The starting design is an 89-residue helical minibinder against the chaperone NapD from a Candidatus Competibacteraceae bacterium. Every structure and outcome here comes from prediction rather than experiment.

Target: MSQNVHIASLVVLTQPDSWRTIHDAILALPGATVPASDPVGKLVVVLETETESDILSMTTQITAMKGVLTANLVYHQIEDAATLEEEL

Starting design: SDDDPGTIYTPADAERLVEELMQLIDKVVADARRPNPDKARIYRNLDEAFRIASRLRRAYRQGGDNSPQAQDNFRQFAIKAAIAFALLQ

Structure prediction before any mutation:
Amino acid sequence: MSQNVHIASLVVLTQPDSWRTIHDAILALPGATVPASDPVGKLVVVLETETESDILSMTTQITAMKGVLTANLVYHQIEDAATLEEEL
Amino acid sequence: SDDDPGTIYTPADAERLVEELMQLIDKVVADARRPNPDKARIYRNLDEAFRIASRLRRAYRQGGDNSPQAQDNFRQFAIKAAIAFALLQ
Repeated sequence: MSQNVHIASLVVLTQPDSWRTIHDAILALPGATVPASDPVGKLVVVLETETESDILSMTTQITAMKGVLTANLVYHQIEDAATLEEEL
Repeated sequence: SDDDPGTIYTPADAERLVEELMQLIDKVVADARRPNPDKARIYRNLDEAFRIASRLRRAYRQGGDNSPQAQDNFRQFAIKAAIAFALLQ
């Protein structure tokens, strides 16, 4: 793999009472950062992983966190078109 | 599937990036007819994202770029686009 980084960004909407707990849980995920947040329950999340399947798995985990209302992928897949088949 | 794991960005990836950004801009323009107190911030973040995407497209049309600077550009693009979307919500 000539580029070992898959990058995605999400907008995560949460119940306001849960935003800090969700923020901390997201930061515990490997390769995840939260460059912007608002206590009203809006988090901007960036995922930087070695594989696209990690992006999908982490997005699913975030969506399943208690208090998460939505997790919308804003940008991803630029590396995906280039990384196929040598693995599967 | 034509998804190649582990390969650097290709010219097709760069063209797809610009195409996706154009679709994002279309959504923002459609919403701009509604009052939004964050409109100036939305446009500023989209303008920055567009400048980054254009720079990336040019670099990949010239043979690709996987330097640390290119990776930072993708990260900044992802952040700017996501901030604009969050402000639309």

The binder lays its third helix across the target's strands. Its Phe77, Ala78, Ile79, Ala82, Ile83, Phe85 and Ala86 meet a largely nonpolar surface that includes target Val11, Val44, Val46, Val74 and Tyr75, while its Arg75 forms a salt bridge with target Glu48. Each mutant is compared with the baseline, the best design so far. Substituted residues always belong to the binder, and those they touch to the target.

Thr7, in a loop, grazes target Ser2, Gln3 and Thr83. Does T7V improve predicted binding? No, it is roughly neutral. The pose shifts and valine only brushes Asn4, so this position probably contributes little.

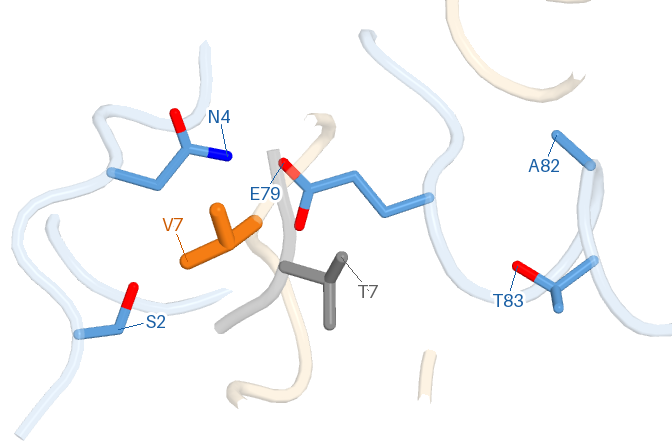
T7V near target Ser2, Asn4 and Thr83, with the old side chain gray, the new one orange and target residues blue. Each close-up shows one of several predicted models, with close polar atoms joined by dashes; a bond that most other predictions lack is treated as absent in the text.

Arg75, on helix 3, pairs with target Glu48. Does R75E leave predicted binding unchanged? No, it rises sharply, and this mutant becomes the baseline. Glu75 sits near the like-charged Glu48, which cannot explain a gain. The pose shifts, however, bringing binder Phe50 against target Val74 and Tyr75, and binder Arg57 against Gln77. The benefit may come from this engagement of helix 2.

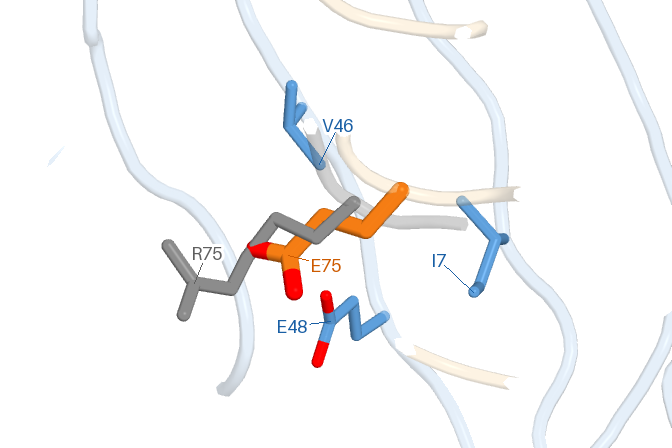
R75E beside target Ile7, Val46 and Glu48.

Ala82, on helix 3, nestles against target Val44 and Val74. Does A82N leave predicted affinity intact? No, it drops steeply. The binder adopts a different pose, with asparagine hydrogen-bonding to Ser9 and contacting Ile7, Ala8 and Tyr75. A larger, polar group probably cannot fit between the valines.

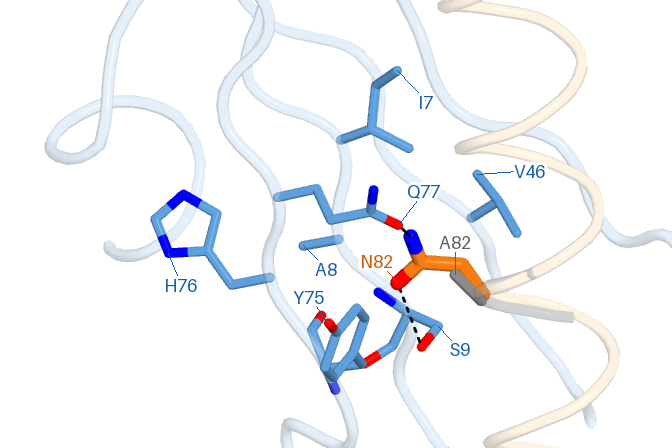
A82N, with the old binder laid onto the new pose, near target Ile7, Ser9 and Tyr75.

Ala86, late in helix 3, touches target Val11 and makes a backbone hydrogen bond to Lys42. Should you prioritize A86Q when choosing binders to make? No, predicted binding falls a long way. No reliable pose emerges, perhaps because glutamine is too long for this close approach.

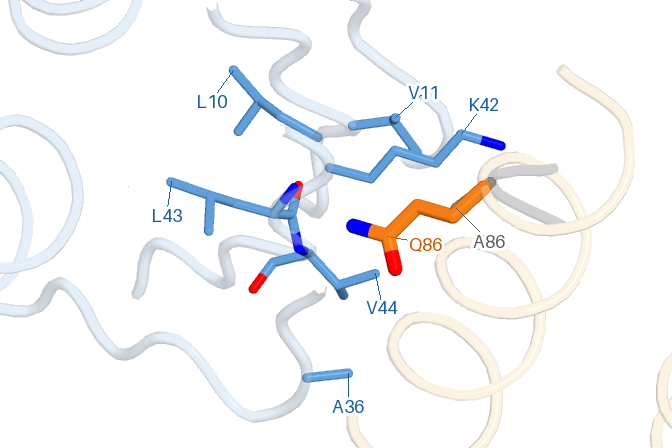
A86Q laid onto the earlier pose, near target Val11, Lys42 and Val44.

Ala78, on helix 3, lies against target Tyr75 and makes a backbone hydrogen bond to Ser9. Would A78Y outcompete the baseline? No, it is predicted to lose badly. Its placement becomes uncertain, suggesting there is no room for a ring where the helix meets the strands.

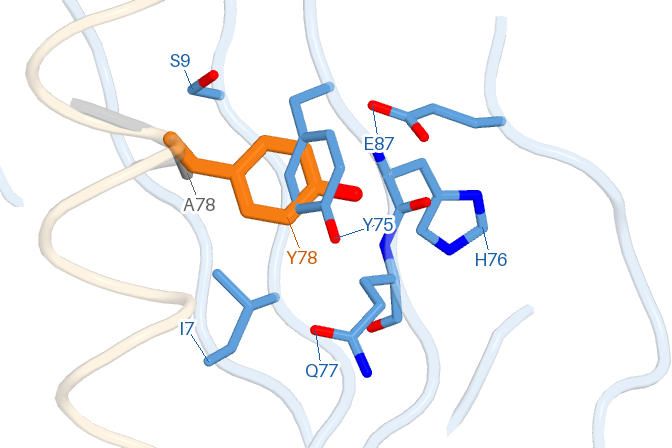
A78Y laid onto the earlier pose, near target Ile7, Ser9 and Tyr75.

Arg61 on helix 2 skims target Ala81, while on helix 3 Ile83 contacts Ala36 and Phe85 covers Val11 and Val74. Does R61M/I83V/F85L weaken or strengthen predicted binding? It weakens it greatly. In a shifted pose, Met61 reaches Leu84, Val83 only grazes Val44, and Leu85 keeps just Val74, which binder Phe50 loses. Thinner nonpolar packing may be responsible, though no single substitution can be blamed.

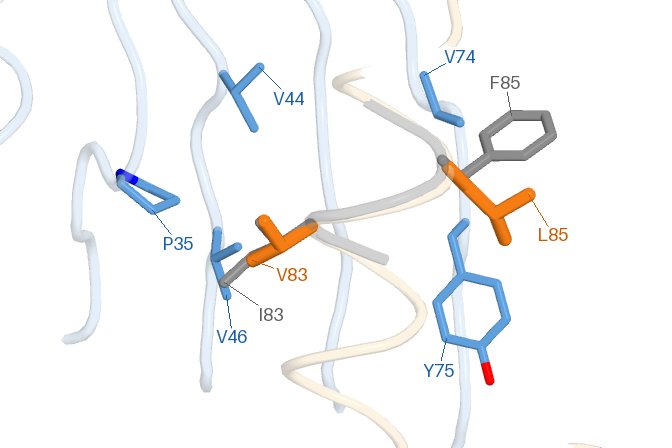
F85L and I83V, with the old binder laid onto the new pose, near target Val44, Val46 and Val74.

On helix 3, Gln71 brushes target Val5 and Ile7, Phe74 rests on Gln77, and Ala82 meets Val44 and Val74. Does Q71R/F74L/A82G improve predicted binding? No, it stays about level. Arg71 gains contact with Val5 and a salt bridge to Glu48, while Leu74 and Gly82 touch the target only lightly. Gains and losses may cancel.

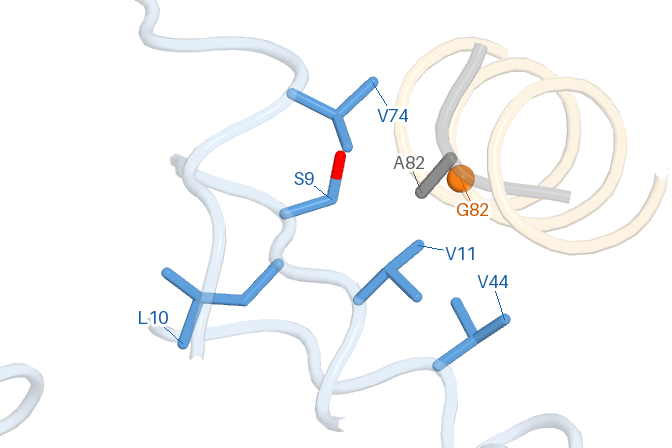
A82G near target Ser9, Val11, Val44 and Val74.

Glu75 sits close to the negative charge of target Glu48. Does E75N leave predicted binding unchanged? Yes, essentially. Asparagine replaces the repulsion with a hydrogen bond to Glu48, yet brings no clear benefit, so the like charges probably cost little.

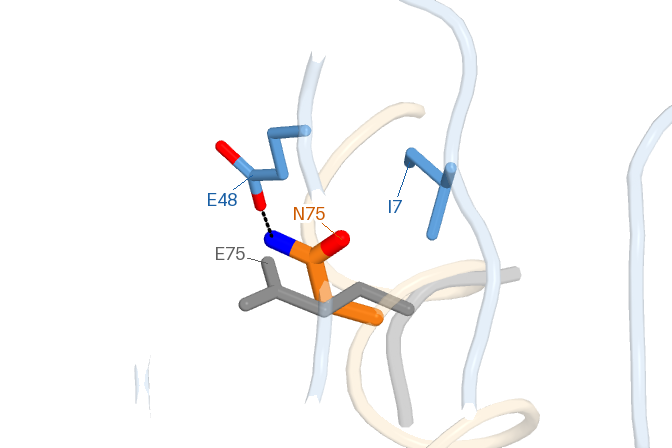
E75N beside target Ile7 and Glu48.

On helix 2, Ala53 grazes target Tyr75 and Arg57 lies along Gln77, while Phe77 on helix 3 presses against Tyr75. Does A53L/R57D/F77M leave predicted affinity intact? No, it plunges, and the complex cannot be modelled with confidence. The substitutions all alter the surface facing Tyr75 and Gln77, but their effects cannot be separated.

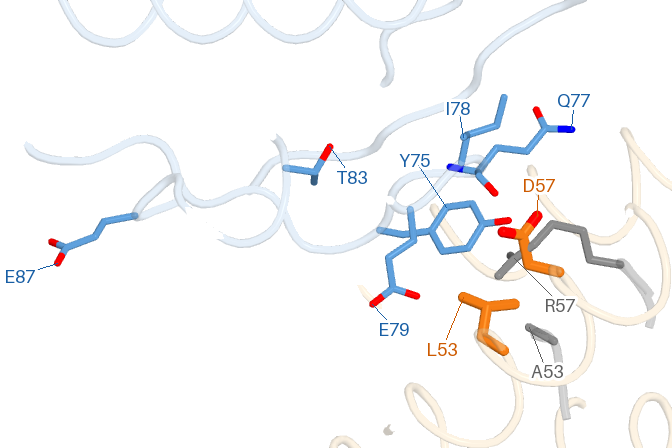
R57D and A53L near target Tyr75, Gln77 and Glu79.

Binder Phe77 sets its ring against target Tyr75. Should you prioritize F77I? No, predicted binding is far poorer, with no dependable pose. A shorter, branched side chain probably cannot reproduce the broad contact between the rings.

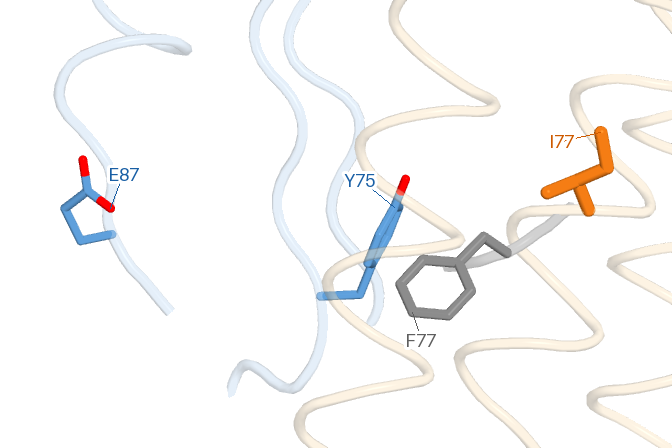
F77I near target Tyr75 and Glu87.

Gln71 makes only glancing contact with target Val5 and Ile7. Would Q71R alone outcompete the baseline? Yes, it is predicted to, and it joins Glu75 in the new baseline. Arginine lies against Val5 and forms a salt bridge with Glu48, so its length and charge both seem useful. This suggests that F74L, A82G or their combination offset its benefit earlier.

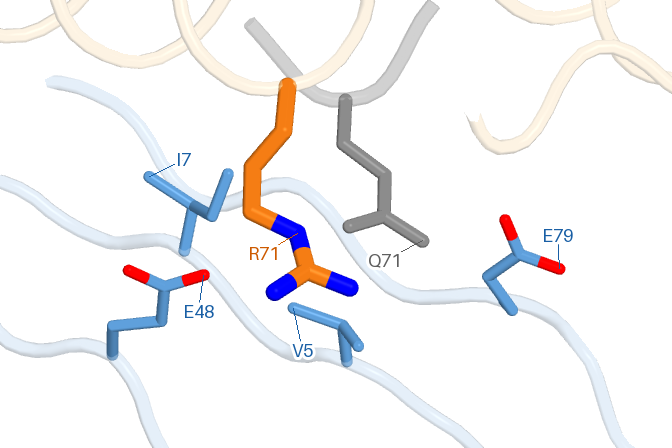
Q71R near target Val5, Ile7 and Glu48.

Ala78 sits snugly by target Ser9 and Tyr75. Does A78D weaken or strengthen predicted binding? It weakens it severely, leaving no trustworthy pose. Aspartate is much smaller than tyrosine, but it still adds bulk and probably forces a charge into a tight space.

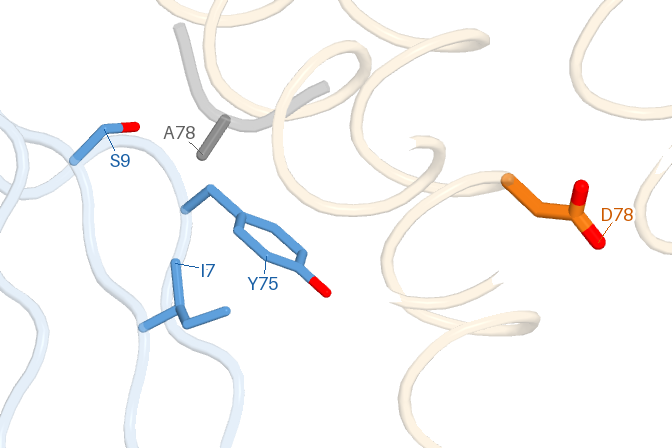
A78D laid onto the earlier pose, near target Ile7, Ser9 and Tyr75.

Phe77 and Ala78 both contact target Tyr75, with Ala78 also bonded to Ser9, and Phe85 spans Val11 and Val74. Does F77I/A78H/F85L improve predicted binding? No, it makes it much worse. The pose shifts and Ile77 has no steady partner. His78 meets Ile7 and hydrogen-bonds to Ser9, Leu85 trades Val11 for Gln77, and binder Ala82 loses Val74. F77I was damaging alone, so the other substitutions cannot be judged here.

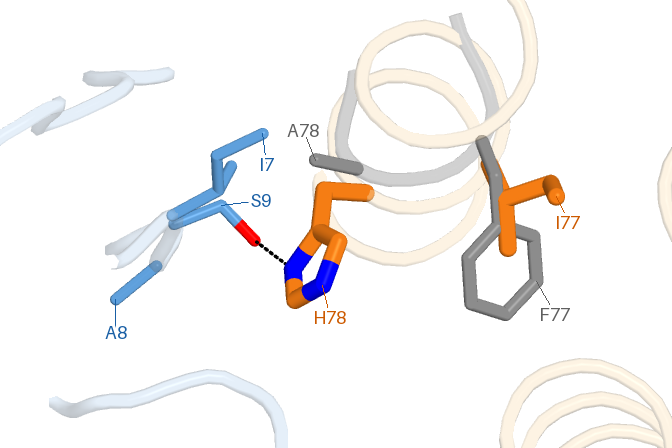
A78H and F77I, with the old binder laid onto the new pose, near target Ile7, Ala8 and Ser9.

Ala86 lies close to target Val11 and Lys42. Does A86K leave predicted binding unchanged? No, it falls heavily, and no convincing pose is found. Lysine would bring a positive charge near Lys42, but neutral glutamine fared similarly, making size the simpler explanation.

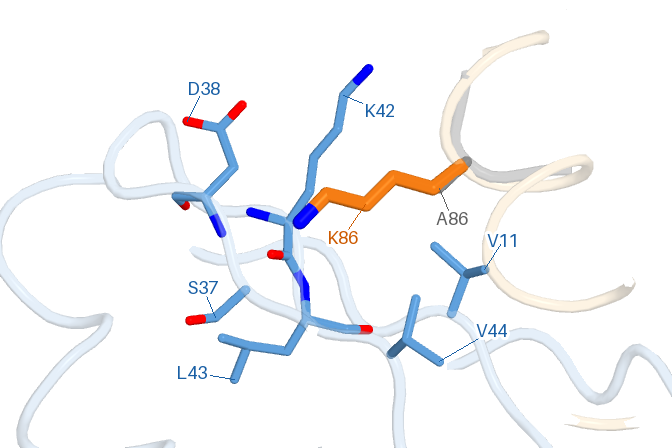
A86K laid onto the earlier pose, near target Val11, Asp38 and Lys42.

Phe50 on helix 2 covers target Val74 and Tyr75, Ala78 meets Ser9 and Tyr75, and Ala86 meets Val11 and Lys42. Does F50M/A78S/A86V leave predicted affinity intact? No, it drops a great deal. Met50 keeps only Tyr75, Ser78 retains alanine's contacts, and Val86 touches Val11 and Lys42 without the backbone hydrogen bond. Crowding at the alanine sites is plausible, though these modest contact changes do not settle the cause.

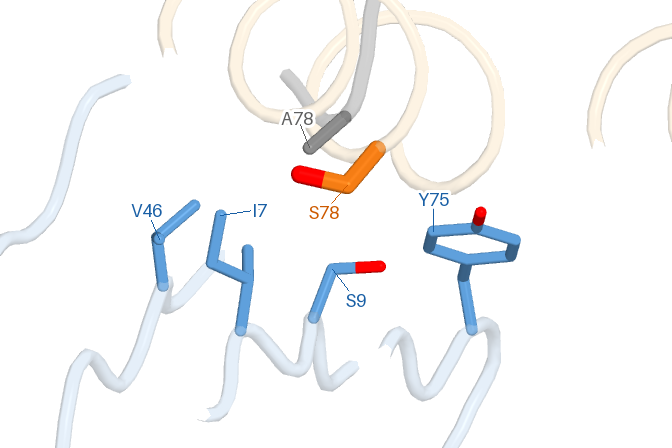
A78S near target Ile7, Ser9 and Tyr75.

Phe74 leans on target Gln77. Should you prioritize F74Y? No, predicted binding falls. Tyrosine keeps that contact, but binder Phe50 loses target Val74. The added hydroxyl gains no hydrogen bond to the target and may disturb the neighboring packing.

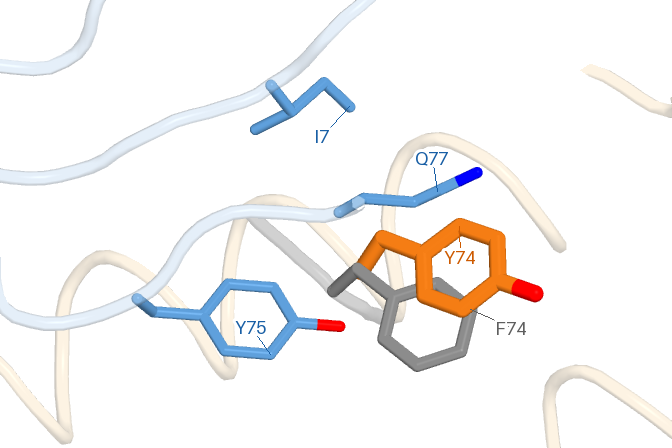
F74Y near target Ile7, Tyr75 and Gln77.

Phe50 contacts target Val74 and Tyr75, Phe74 contacts Gln77, and Glu75 faces Glu48. Would F50M/F74L/E75R outcompete the baseline? Yes, it is predicted to, and all its substitutions are carried forward. Met50 holds both of phenylalanine's partners, Leu74 skims Ile7, Tyr75 and Gln77, and Arg75 joins Arg71 in pairing with Glu48. No one change can take the credit. Since removing Arg75 helped earlier, its value probably depends on the pose and its neighbors.

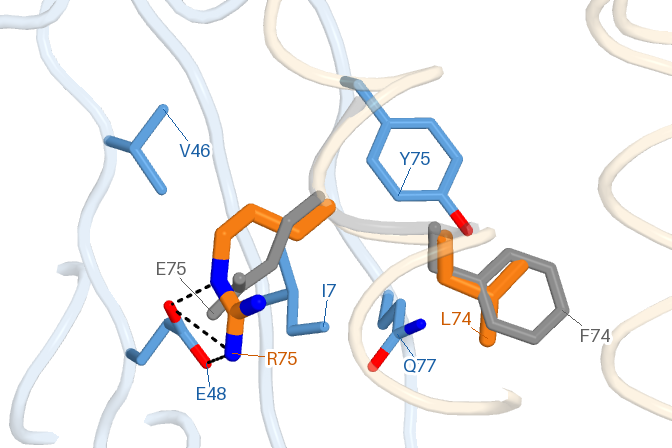
E75R and F74L near target Ile7, Glu48, Tyr75 and Gln77.

Arg61 now rests against target Thr83. Does R61K weaken or strengthen predicted binding? Neither; it holds steady, and the baseline stays. Lysine forms a salt bridge with Glu79 instead, apparently an even trade at the edge of the interface.

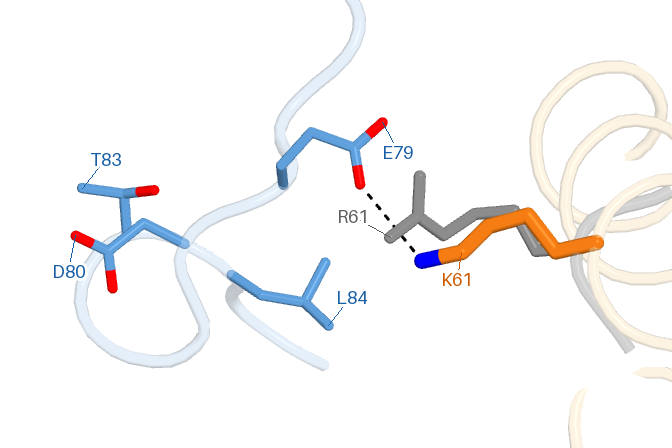
R61K near target Glu79, Asp80 and Thr83.

The best design overall carries F50M/Q71R/F74L, with its original Arg75 restored. It has a confidently modelled interface and is predicted to bind far better than the starting design.

Final design: SDDDPGTIYTPADAERLVEELMQLIDKVVADARRPNPDKARIYRNLDEAMRIASRLRRAYRQGGDNSPQARDNLRQFAIKAAIAFALLQ

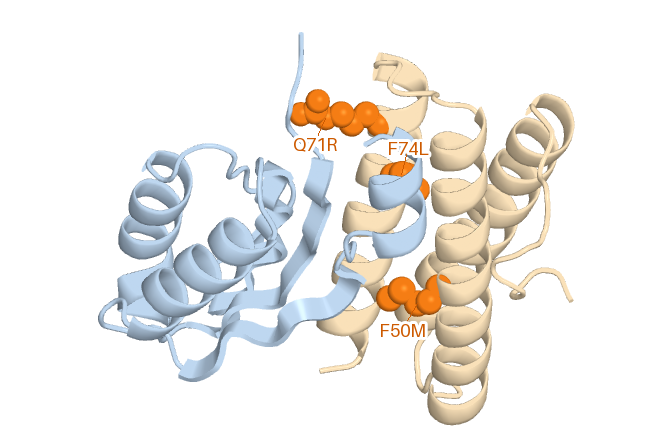
The final complex, with the target pale blue, the binder pale orange and side chains that differ from the start as orange spheres.

The predictions favor a binder whose third helix lies close against NapD's strands, with alanine at positions 78, 82 and 86. They favor nonpolar side chains around these: Phe77 against target Tyr75, Ile79 against Pro35 and Val46, Ile83 against Ala36, and Phe85 over Val11 and Val74. Only Phe77 among these was changed alone, so its case is the firmest.

Helix 2 extends the modelled interface, with methionine or phenylalanine at position 50 covering target Val74 and Tyr75, and Arg57 meeting Gln77 and the backbone of Ile78. Binder Arg71 is favored opposite target Glu48, whereas the preferred charge at position 75 depends on context. Positions 7 and 61 tolerate the conservative changes tried. The predictions argue against bulk or charge at the three alanines, loss of the Phe77 ring, and tyrosine at binder position 74.